The target is a flagellar FlbD family protein from Thermoleophilia, possibly a single domain of it: MITLHKLSGAAFVLNADLIETVESTPDTLITLVDRRRFMVAESVEDVVDAFTRYRRNVMNTPFMSGTMTAAEMAAS

The starting binder is an antibody Fv: VH: EVHLQQSGPELVKPGASVKMSCKTSGYGSTSNIIHWMKQSHGKSLEWIGGISLKSGKTTYNQKFKVRATLTVGRSSSTAYMDLRSLTSEDSAVYYCVRQVFIRGDSILVWGAGTTVTVSS VL: DIVLTQSPGSLTVSLGQRATISCRASESLRLAELELLHWYQQKPGQSPKLLIYRASNLNFGIPARFNGSGSGTDFALTINPVEADDVATYFCQQSIREPLTFGGGTKLEIK

Predicted structure:
């Protein structure tokens, strides 16, 4: 799941695995594989970054949390 | 760094309209949306609405929808708010606010405010 | 609309003491593992300044004597120790549901 924001500023969570396309129109439009569409306040780059961080967390270690690095966690 | 420059104070009579501006400059990962907030003296804040700088799409708090109009000058990166039929209850500071996205976090950056005084 | 109820409305403390400000929400502000409640400081004549985001995360440049806690519907801002520079009004704000709403504010004064 990733957290995104409506144009009103209110937050919602989206199942990132359902994202098919992300476009600038000129606001950011997310289209899901089931053809539902969401306008979000984030830029296309922000959505791509959130998706990339989501995929890293699914595939990888718990050290990717908040601002804490692997080195910082190892030092504790 | 994101900056919001708001227009100067307004002194107006009851029944008048005012139009205030919020010019944005900035860099980094920011929302397309400028929000407007009202704060009556010594009181809390109320969300009026938001507008996309890119598309001009608006969202409104229904409480304000009848009397507030949000617009945008896309080429100037400026958001505007027009308030109509002013009463003494509209005397307040009006802030424009922009959301900034930082690696999965979202914070608000505030303008300095535009003071509107509706004279009795 | 989500109502945020702050208490107390005003608070007077001595320098070096602890101040605690409560914010209660009419609905849960929890979204997945996030608590979508934020704290702002507003000094007289200035715009609000973000202190704490998502209940407990200290904003950049904010002193560690500010601390946010709570979950669901009950949240608190703690200032320990209170310094003269902390004279201000403090607001909570929710971002889970439209319209965005704020608490009524708590004025902090020094004895």
């Amino acid at each position: 799941m990733i957290t995104l924001h409506k144009l009103s500023g209110a937050a919602f969570v989206l199942n990132a695995d359902l994202i098919e396309t992300v476009e600038s129109t000129p606001d950011t439009l997310i289209t899901l594989v089931d053809r539902r569409r969401f306008m979000v306040a984030e830029s296309v780059e922000d959505v791509v970054d959130a998706f990339t961080r989501y995929r890293r967390n699914v595939m990888n270690t718990p050290f990717m949390s908040g601002t804490m690095t692997a080195a910082e966690m190892a030092a504790s | 760094e994101v900056h919001l420059q708001q227009s100067g104070p307004e002194l107006v009579k009851p029944g008048a309209s005012v139009k205030m501006s919020c010019k944005t400059s900035g860099y980094g990962s920011t929302s397309n949306i400028i929000h407007w907030m009202k704060q009556s003296h010594g009181k809390s804040l109320e969300w009026i609405g938001g507008i996309s700088l890119k598309s001009g799409k608006t969202t409104y708090n229904q409480k304000f929808k009848v009397r507030a109009t949000l617009t945008v000058g896309r080429s100037s990166s400026t958001a505007y708010m027009d308030l109509r039929s002013l009463t003494s209850e509209d005397s307040a500071v009006y802030y424009c606010v922009r959301q900034v996205f930082i690696r999965g976090d979202s914070i608000l950056v505030w303008g300095a405010g535009t003071t509107v005084t509706v004279s009795s | 609309d989500i109502v945020l109820t702050q208490s107390p409305g005003s608070l007077t403390v001595s320098l070096g003491q602890r101040a605690t400000i409560s914010c209660r929400a009419s609905e849960s502000l929890r979204l997945a593992e996030l608590e979508l409640l934020h704290w702002y400081q507003q000094k007289p004549g200035q715009s609000p300044k973000l202190l704490i985001y998502r209940a407990s995360n200290l904003n950049f440049g904010i002193p560690a004597r500010f601390n946010g806690s709570g979950s669901g519907t009950d949240f608190a801002l703690t200032i320990n120790p209170v310094e003269a520079d902390d004279v201000a009004t403090y607001f909570c704000q929710q971002s889970i549901r439209e319209p965005l709403t704020f608490g009524g504010g708590t004025k902090l004064e020094i004895k």

The site centres on the target's strands from Thr3 to Val13 and the Leu7–Ser8 loop between them. It extends to Pro26, Asp27, Met39, Ala41, Glu42 and the helical residues Asp46 and Arg53. Residues are numbered sequentially along each chain, not by an antibody scheme. All structures and binding outcomes here are computed predictions, not measurements.

## Heavy-chain R103K

Heavy-chain Arg103, in CDR-H3, grazes the target's Asp49 and Arg53. Lysine is predicted to be tolerated, without gain, so the starting design remains the working design. Lys103 only brushes Arg53, and keeping the charge at such a marginal contact probably changes little.

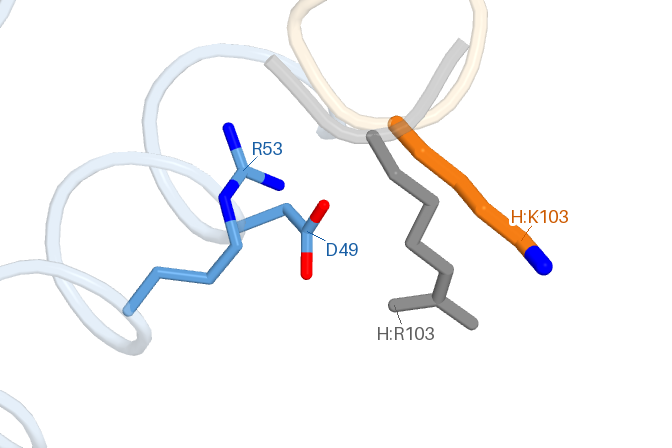
Heavy-chain R103K near Asp49 and Arg53, with the old side chain gray, the new one orange and target residues blue. Dashes in these pictures mark polar contacts in a single prediction; the text goes by what most predictions agree on, which may be fewer bonds.

## Light-chain L100I

Light-chain Leu100, in CDR-L3, rests on the target's Gly9. The isoleucine design comes out level in the prediction and is set aside. Ile100 lightly touches target residues Ser8 to Ala10, so a similar hydrophobic side chain seems to serve despite looser packing.

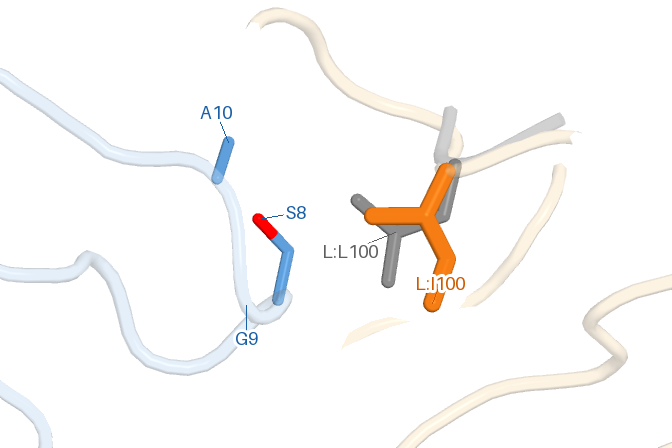
Light-chain L100I beside the target's Ser8, Gly9 and Ala10.

## Heavy-chain K57R

Heavy-chain Lys57, in CDR-H2, lies against the target's Leu7. With arginine the design is more likely to bind, by the model, and becomes the working design. Arg57 keeps that packing and adds a salt bridge to the target's Asp27, plausibly through its longer reach and broad guanidinium group. Light-chain Leu36 also gains contact with the target's Ala11.

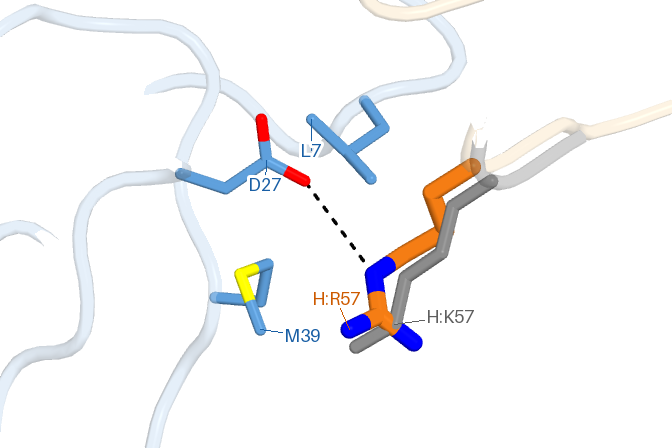
Heavy-chain K57R with the target's Leu7, Asp27 and Met39.

## Heavy-chain S55T and F101L

Heavy-chain Ser55 touches the target's Pro26 and hydrogen-bonds to Asp27, while heavy-chain Phe101 packs against His5, Ala41 and Glu42. The pair of edits is predicted to be severely damaging and is dropped. No reliable pose emerges. Threonine's methyl may crowd the loop, or leucine may poorly replace the ring, but the effects cannot be separated.

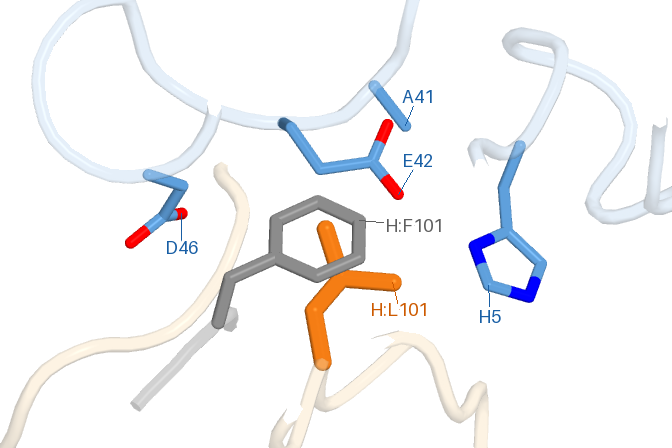
Heavy-chain F101L with the target's His5, Ala41, Glu42 and Asp46.

## Light-chain I96V

Light-chain Ile96, in CDR-L3, skims the target's Ala10 and Ala11. Valine leaves the design about as likely to bind, by the model, and is not adopted. Val96 makes the same faint contacts, and light-chain Leu36 leaves Ala11 at no evident cost. This side chain appears to contribute little.

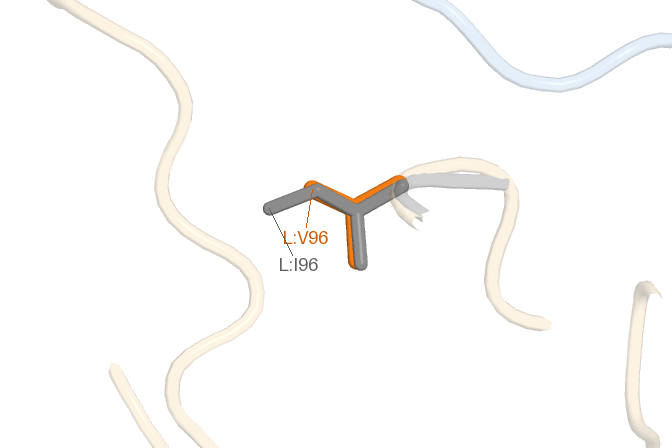
Close-up of light-chain I96V, with no target residue near enough to draw.

## Light-chain I96L

The same isoleucine, at the fringe of the target's Ala10 and Ala11, becomes leucine. The prediction is about even, and the working design stands. Leu96 is just as peripheral, suggesting that the exact aliphatic shape matters little.

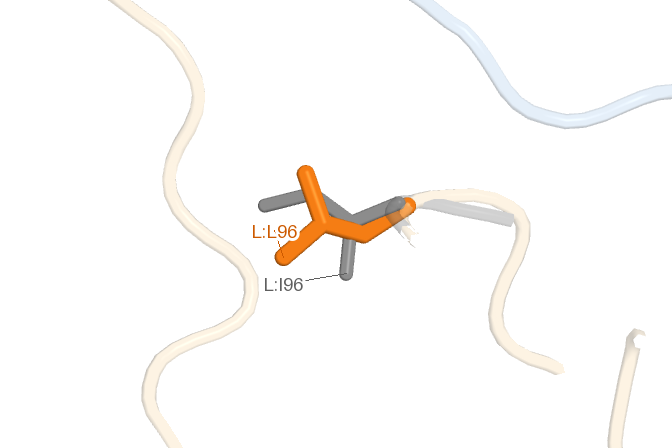
Close-up of light-chain I96L, with no target residue near enough to draw.

## Heavy-chain Q99L and light-chain S95F

Heavy-chain Gln99 lightly touches the target's His5, Gly9 and Ala41, and light-chain Ser95 forms a backbone-to-backbone hydrogen bond with Ala11. Together the edits are predicted to be tolerated, but bring no advantage and are not kept. Phe95 retains the bond and packs against His5 and Ala11, while Leu99 only grazes Ala41. A gain at one position could be masking a loss at the other.

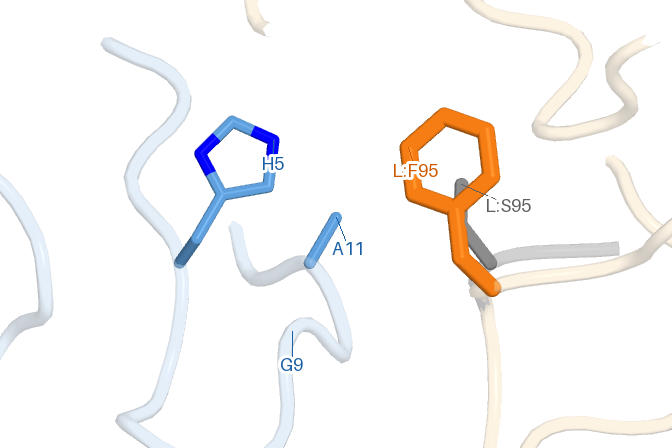
Light-chain S95F with the target's His5, Gly9 and Ala11.

## Light-chain L31F

Light-chain Leu31, in CDR-L1, sits against the target's Ala11, Phe12 and Val13. The phenylalanine design comes out far behind in the prediction and is discarded. It has no dependable pose to inspect, though a larger, rigid ring may not fit this hydrophobic stretch of strand.

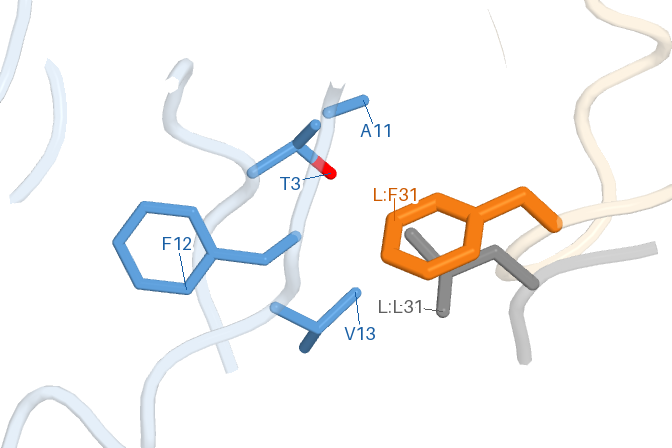
Light-chain L31F with the target's Thr3, Ala11, Phe12 and Val13.

## Heavy-chain K54Y

Heavy-chain Lys54, in CDR-H2, leans on the target's Pro26. Tyrosine makes the design less likely to bind, by the model, so lysine stays. Tyr54 still packs on Pro26, and the contacts do not explain the decline. Losing positive charge near the target's Asp27 is one possibility.

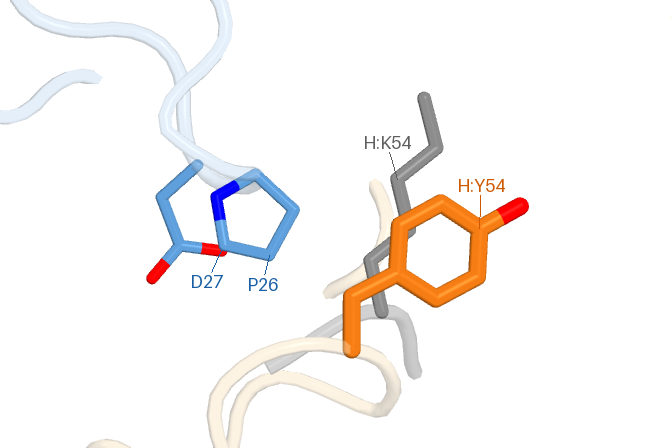
Heavy-chain K54Y beside the target's Pro26 and Asp27.

## Light-chain S95H and I96V

Light-chain Ser95 bonds to the target's Ala11 through the backbone, and Ile96 barely reaches Ala10 and Ala11. This combination comes out ahead in the prediction, and both edits enter the working design. His95 and Val96 preserve those contacts. Heavy-chain Gln99 gains a hydrogen bond to the target's Gly9 backbone, while light-chain Leu36 leaves Ala11. Since I96V alone is neutral, histidine probably makes the difference, at least alongside valine, perhaps by repositioning its neighbours.

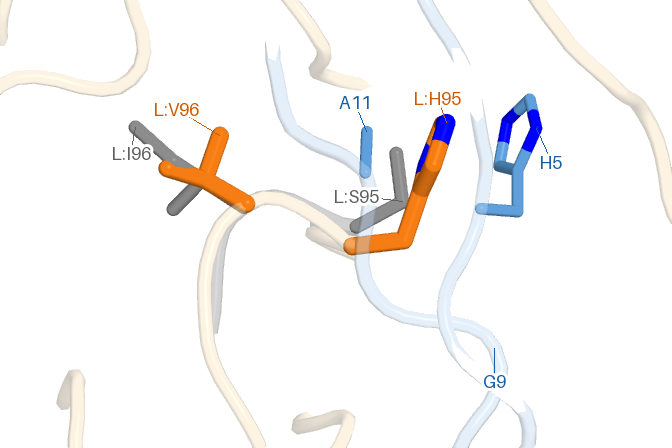
Light-chain S95H and I96V with the target's His5, Gly9 and Ala11.

## Heavy-chain D105Q

Heavy-chain Asp105, in CDR-H3, makes only slight contact with the target's His5. Glutamine is predicted to be highly damaging and is rejected. Gln105 has no stable target contact, heavy-chain Gln99 loses its bond to Gly9, and heavy-chain Ser106 stops packing on His5. New contacts, from heavy-chain Ser31 to the Ala41 backbone and light-chain His95 to His5, do not compensate. The aspartate may help hold CDR-H3 in shape.

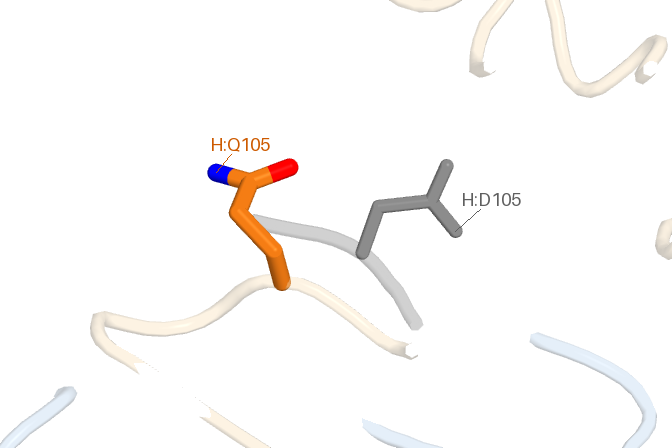
Heavy-chain D105Q, with the old binder laid onto the new pose and no target residue near enough to draw.

## Light-chain E98D

Light-chain Glu98, in CDR-L3, packs against the target's Ser8 and hydrogen-bonds to it. Shortening it to aspartate is predicted to be advantageous, and the edit joins the working design. Asp98 keeps the bond without the packing, and heavy-chain Asn32 gains a backbone-to-backbone hydrogen bond with the target's Ala41. The shorter acid may let the antibody settle more favorably.

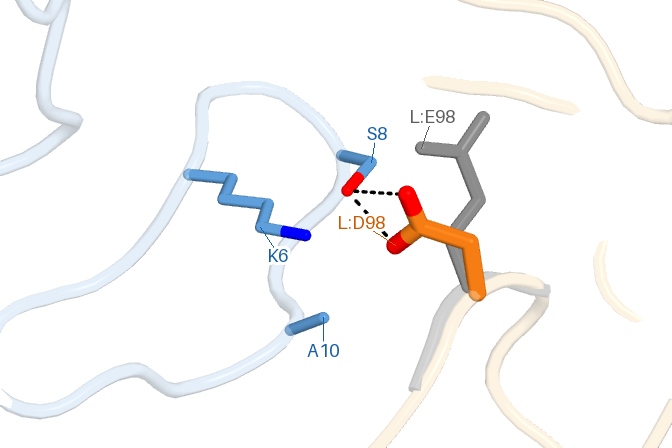
Light-chain E98D with the target's Lys6, Ser8 and Ala10.

## Light-chain V96L and L100T

Light-chain Val96 brushes the target's Ala10 and Ala11, and Leu100 covers Gly9. The edited design falls behind in the prediction and is not retained. Leu96 remains peripheral, and Thr100 makes no lasting contact. Heavy-chain Gln99 loses its hold on Gly9 and heavy-chain Asn32 its bond to Ala41, despite new contacts from light-chain His95 to Ser8 and Gly9 and light-chain Leu34 to Thr3. Leu96 is tolerated in an earlier design, which casts suspicion on the small, polar threonine without isolating it.

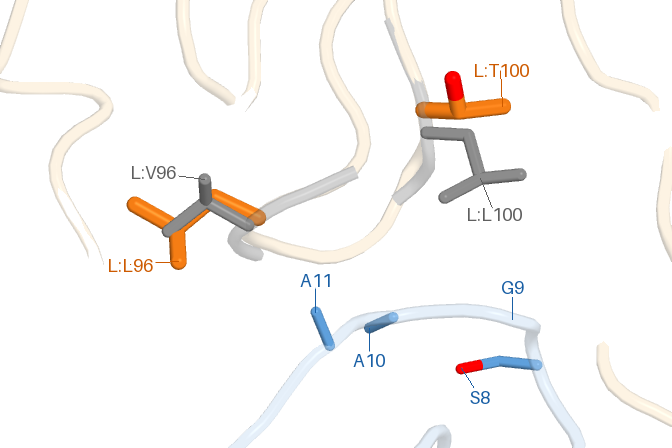
Light-chain V96L and L100T with the target's Ser8, Gly9, Ala10 and Ala11.

## Heavy-chain F101R and D105S

Heavy-chain Phe101 lies across the target's His5, Ala41 and Glu42, and Asp105 just reaches His5. By the model, the result is far less likely to bind, and the working design is unchanged. No credible pose is found. Losing the ring's packing, disturbing the loop, or both could be responsible.

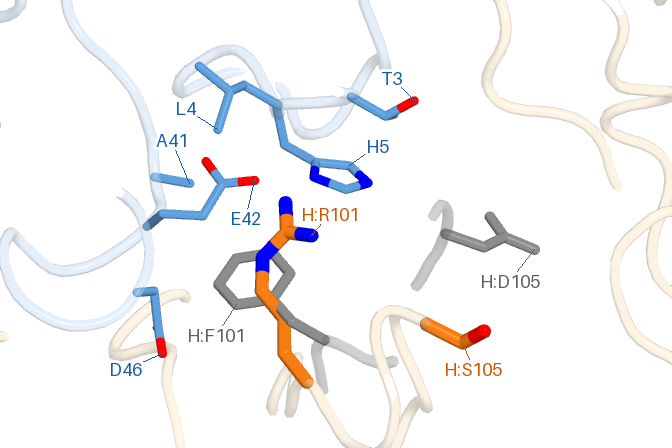
Heavy-chain F101R and D105S laid onto the earlier design's pose, near target residues including His5, Ala41 and Glu42.

## Heavy-chain N32G

Heavy-chain Asn32, in CDR-H1, shares a backbone hydrogen bond with the target's Ala41. Glycine comes out behind in the prediction, so asparagine stays. Gly32 has no steady contact, and heavy-chain Ser29 loses its bond to Asp46. Heavy-chain His35 and Gln99 stop packing on Ser8 and Gly9, although light-chain Leu34 and His95 gain contacts. Glycine's flexibility may loosen the loop.

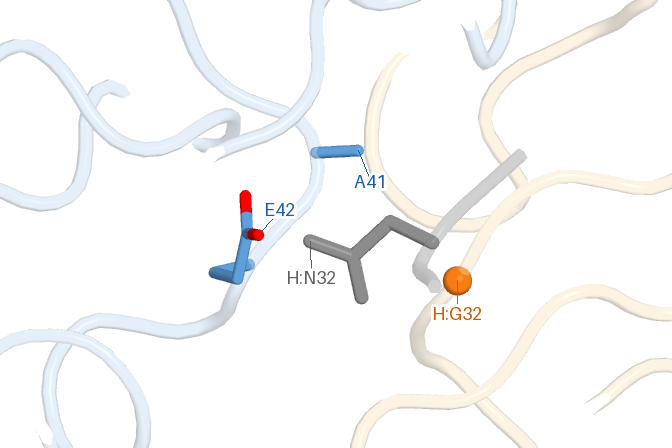
Heavy-chain N32G beside the target's Ala41 and Glu42.

## Heavy-chain N32D and S106D

Heavy-chain Asn32 bonds to the target's Ala41 backbone, while heavy-chain Ser106 packs against His5 and hydrogen-bonds to it. The two aspartates are predicted to be very damaging and are not carried forward. Both bonds disappear: Asp32 hardly touches Ala41, and Asp106 only packs on His5. Heavy-chain Gln99 also stops packing on Gly9. Heavy-chain Ser31 gains contact with Ala41 and heavy-chain Arg103 escapes the like charge of Arg53, but neither rescues the design. Added negative charge near the target's Glu42 may contribute, though neither edit is tested alone.

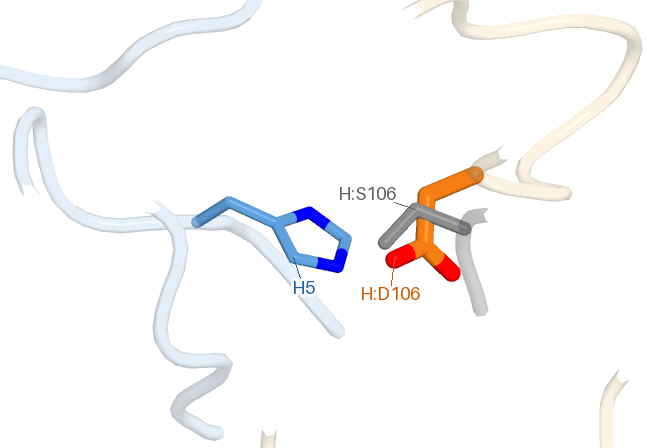
Heavy-chain S106D beside the target's His5.

## The final design

The best design carries heavy-chain K57R and light-chain S95H, I96V and E98D: VH: EVHLQQSGPELVKPGASVKMSCKTSGYGSTSNIIHWMKQSHGKSLEWIGGISLKSGRTTYNQKFKVRATLTVGRSSSTAYMDLRSLTSEDSAVYYCVRQVFIRGDSILVWGAGTTVTVSS VL: DIVLTQSPGSLTVSLGQRATISCRASESLRLAELELLHWYQQKPGQSPKLLIYRASNLNFGIPARFNGSGSGTDFALTINPVEADDVATYFCQQHVRDPLTFGGGTKLEIK

It comes out far ahead of the start in the prediction, with moderate confidence in its modelled interface.

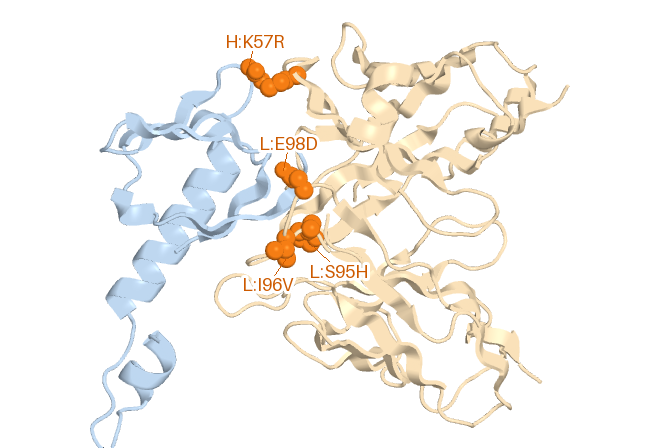
The final complex, with the target pale blue, the binder pale orange and side chains that differ from the start as orange spheres.

## What the target wants

Around the target's Leu7, Pro26 and Asp27, the predictions favor heavy-chain Arg57, which pairs with Asp27 and packs on Leu7 and Met39. Its heavy-chain neighbours Ser52 and Ser55 supply small hydrogen-bonding groups, and lysine is preferred to tyrosine at position 54.

Along the target's Ser8 to Val13, they favor a short acid at light-chain 98, leucine or isoleucine at 100, and leucine rather than phenylalanine at 31. Histidine suits light-chain 95 alongside Val96, a position that otherwise seems permissive. Heavy-chain Gln99 bonds to the Gly9 backbone.

Near the target's His5 and Ala41, the predictions favor keeping heavy-chain Asn32, the aromatic Phe101, Asp105 and the small, polar Ser106, although Phe101 and Ser106 are only changed in paired edits. They argue against glycine at heavy-chain 32, paired acids at 32 and 106, and treating Asp105 as expendable because it scarcely touches the target.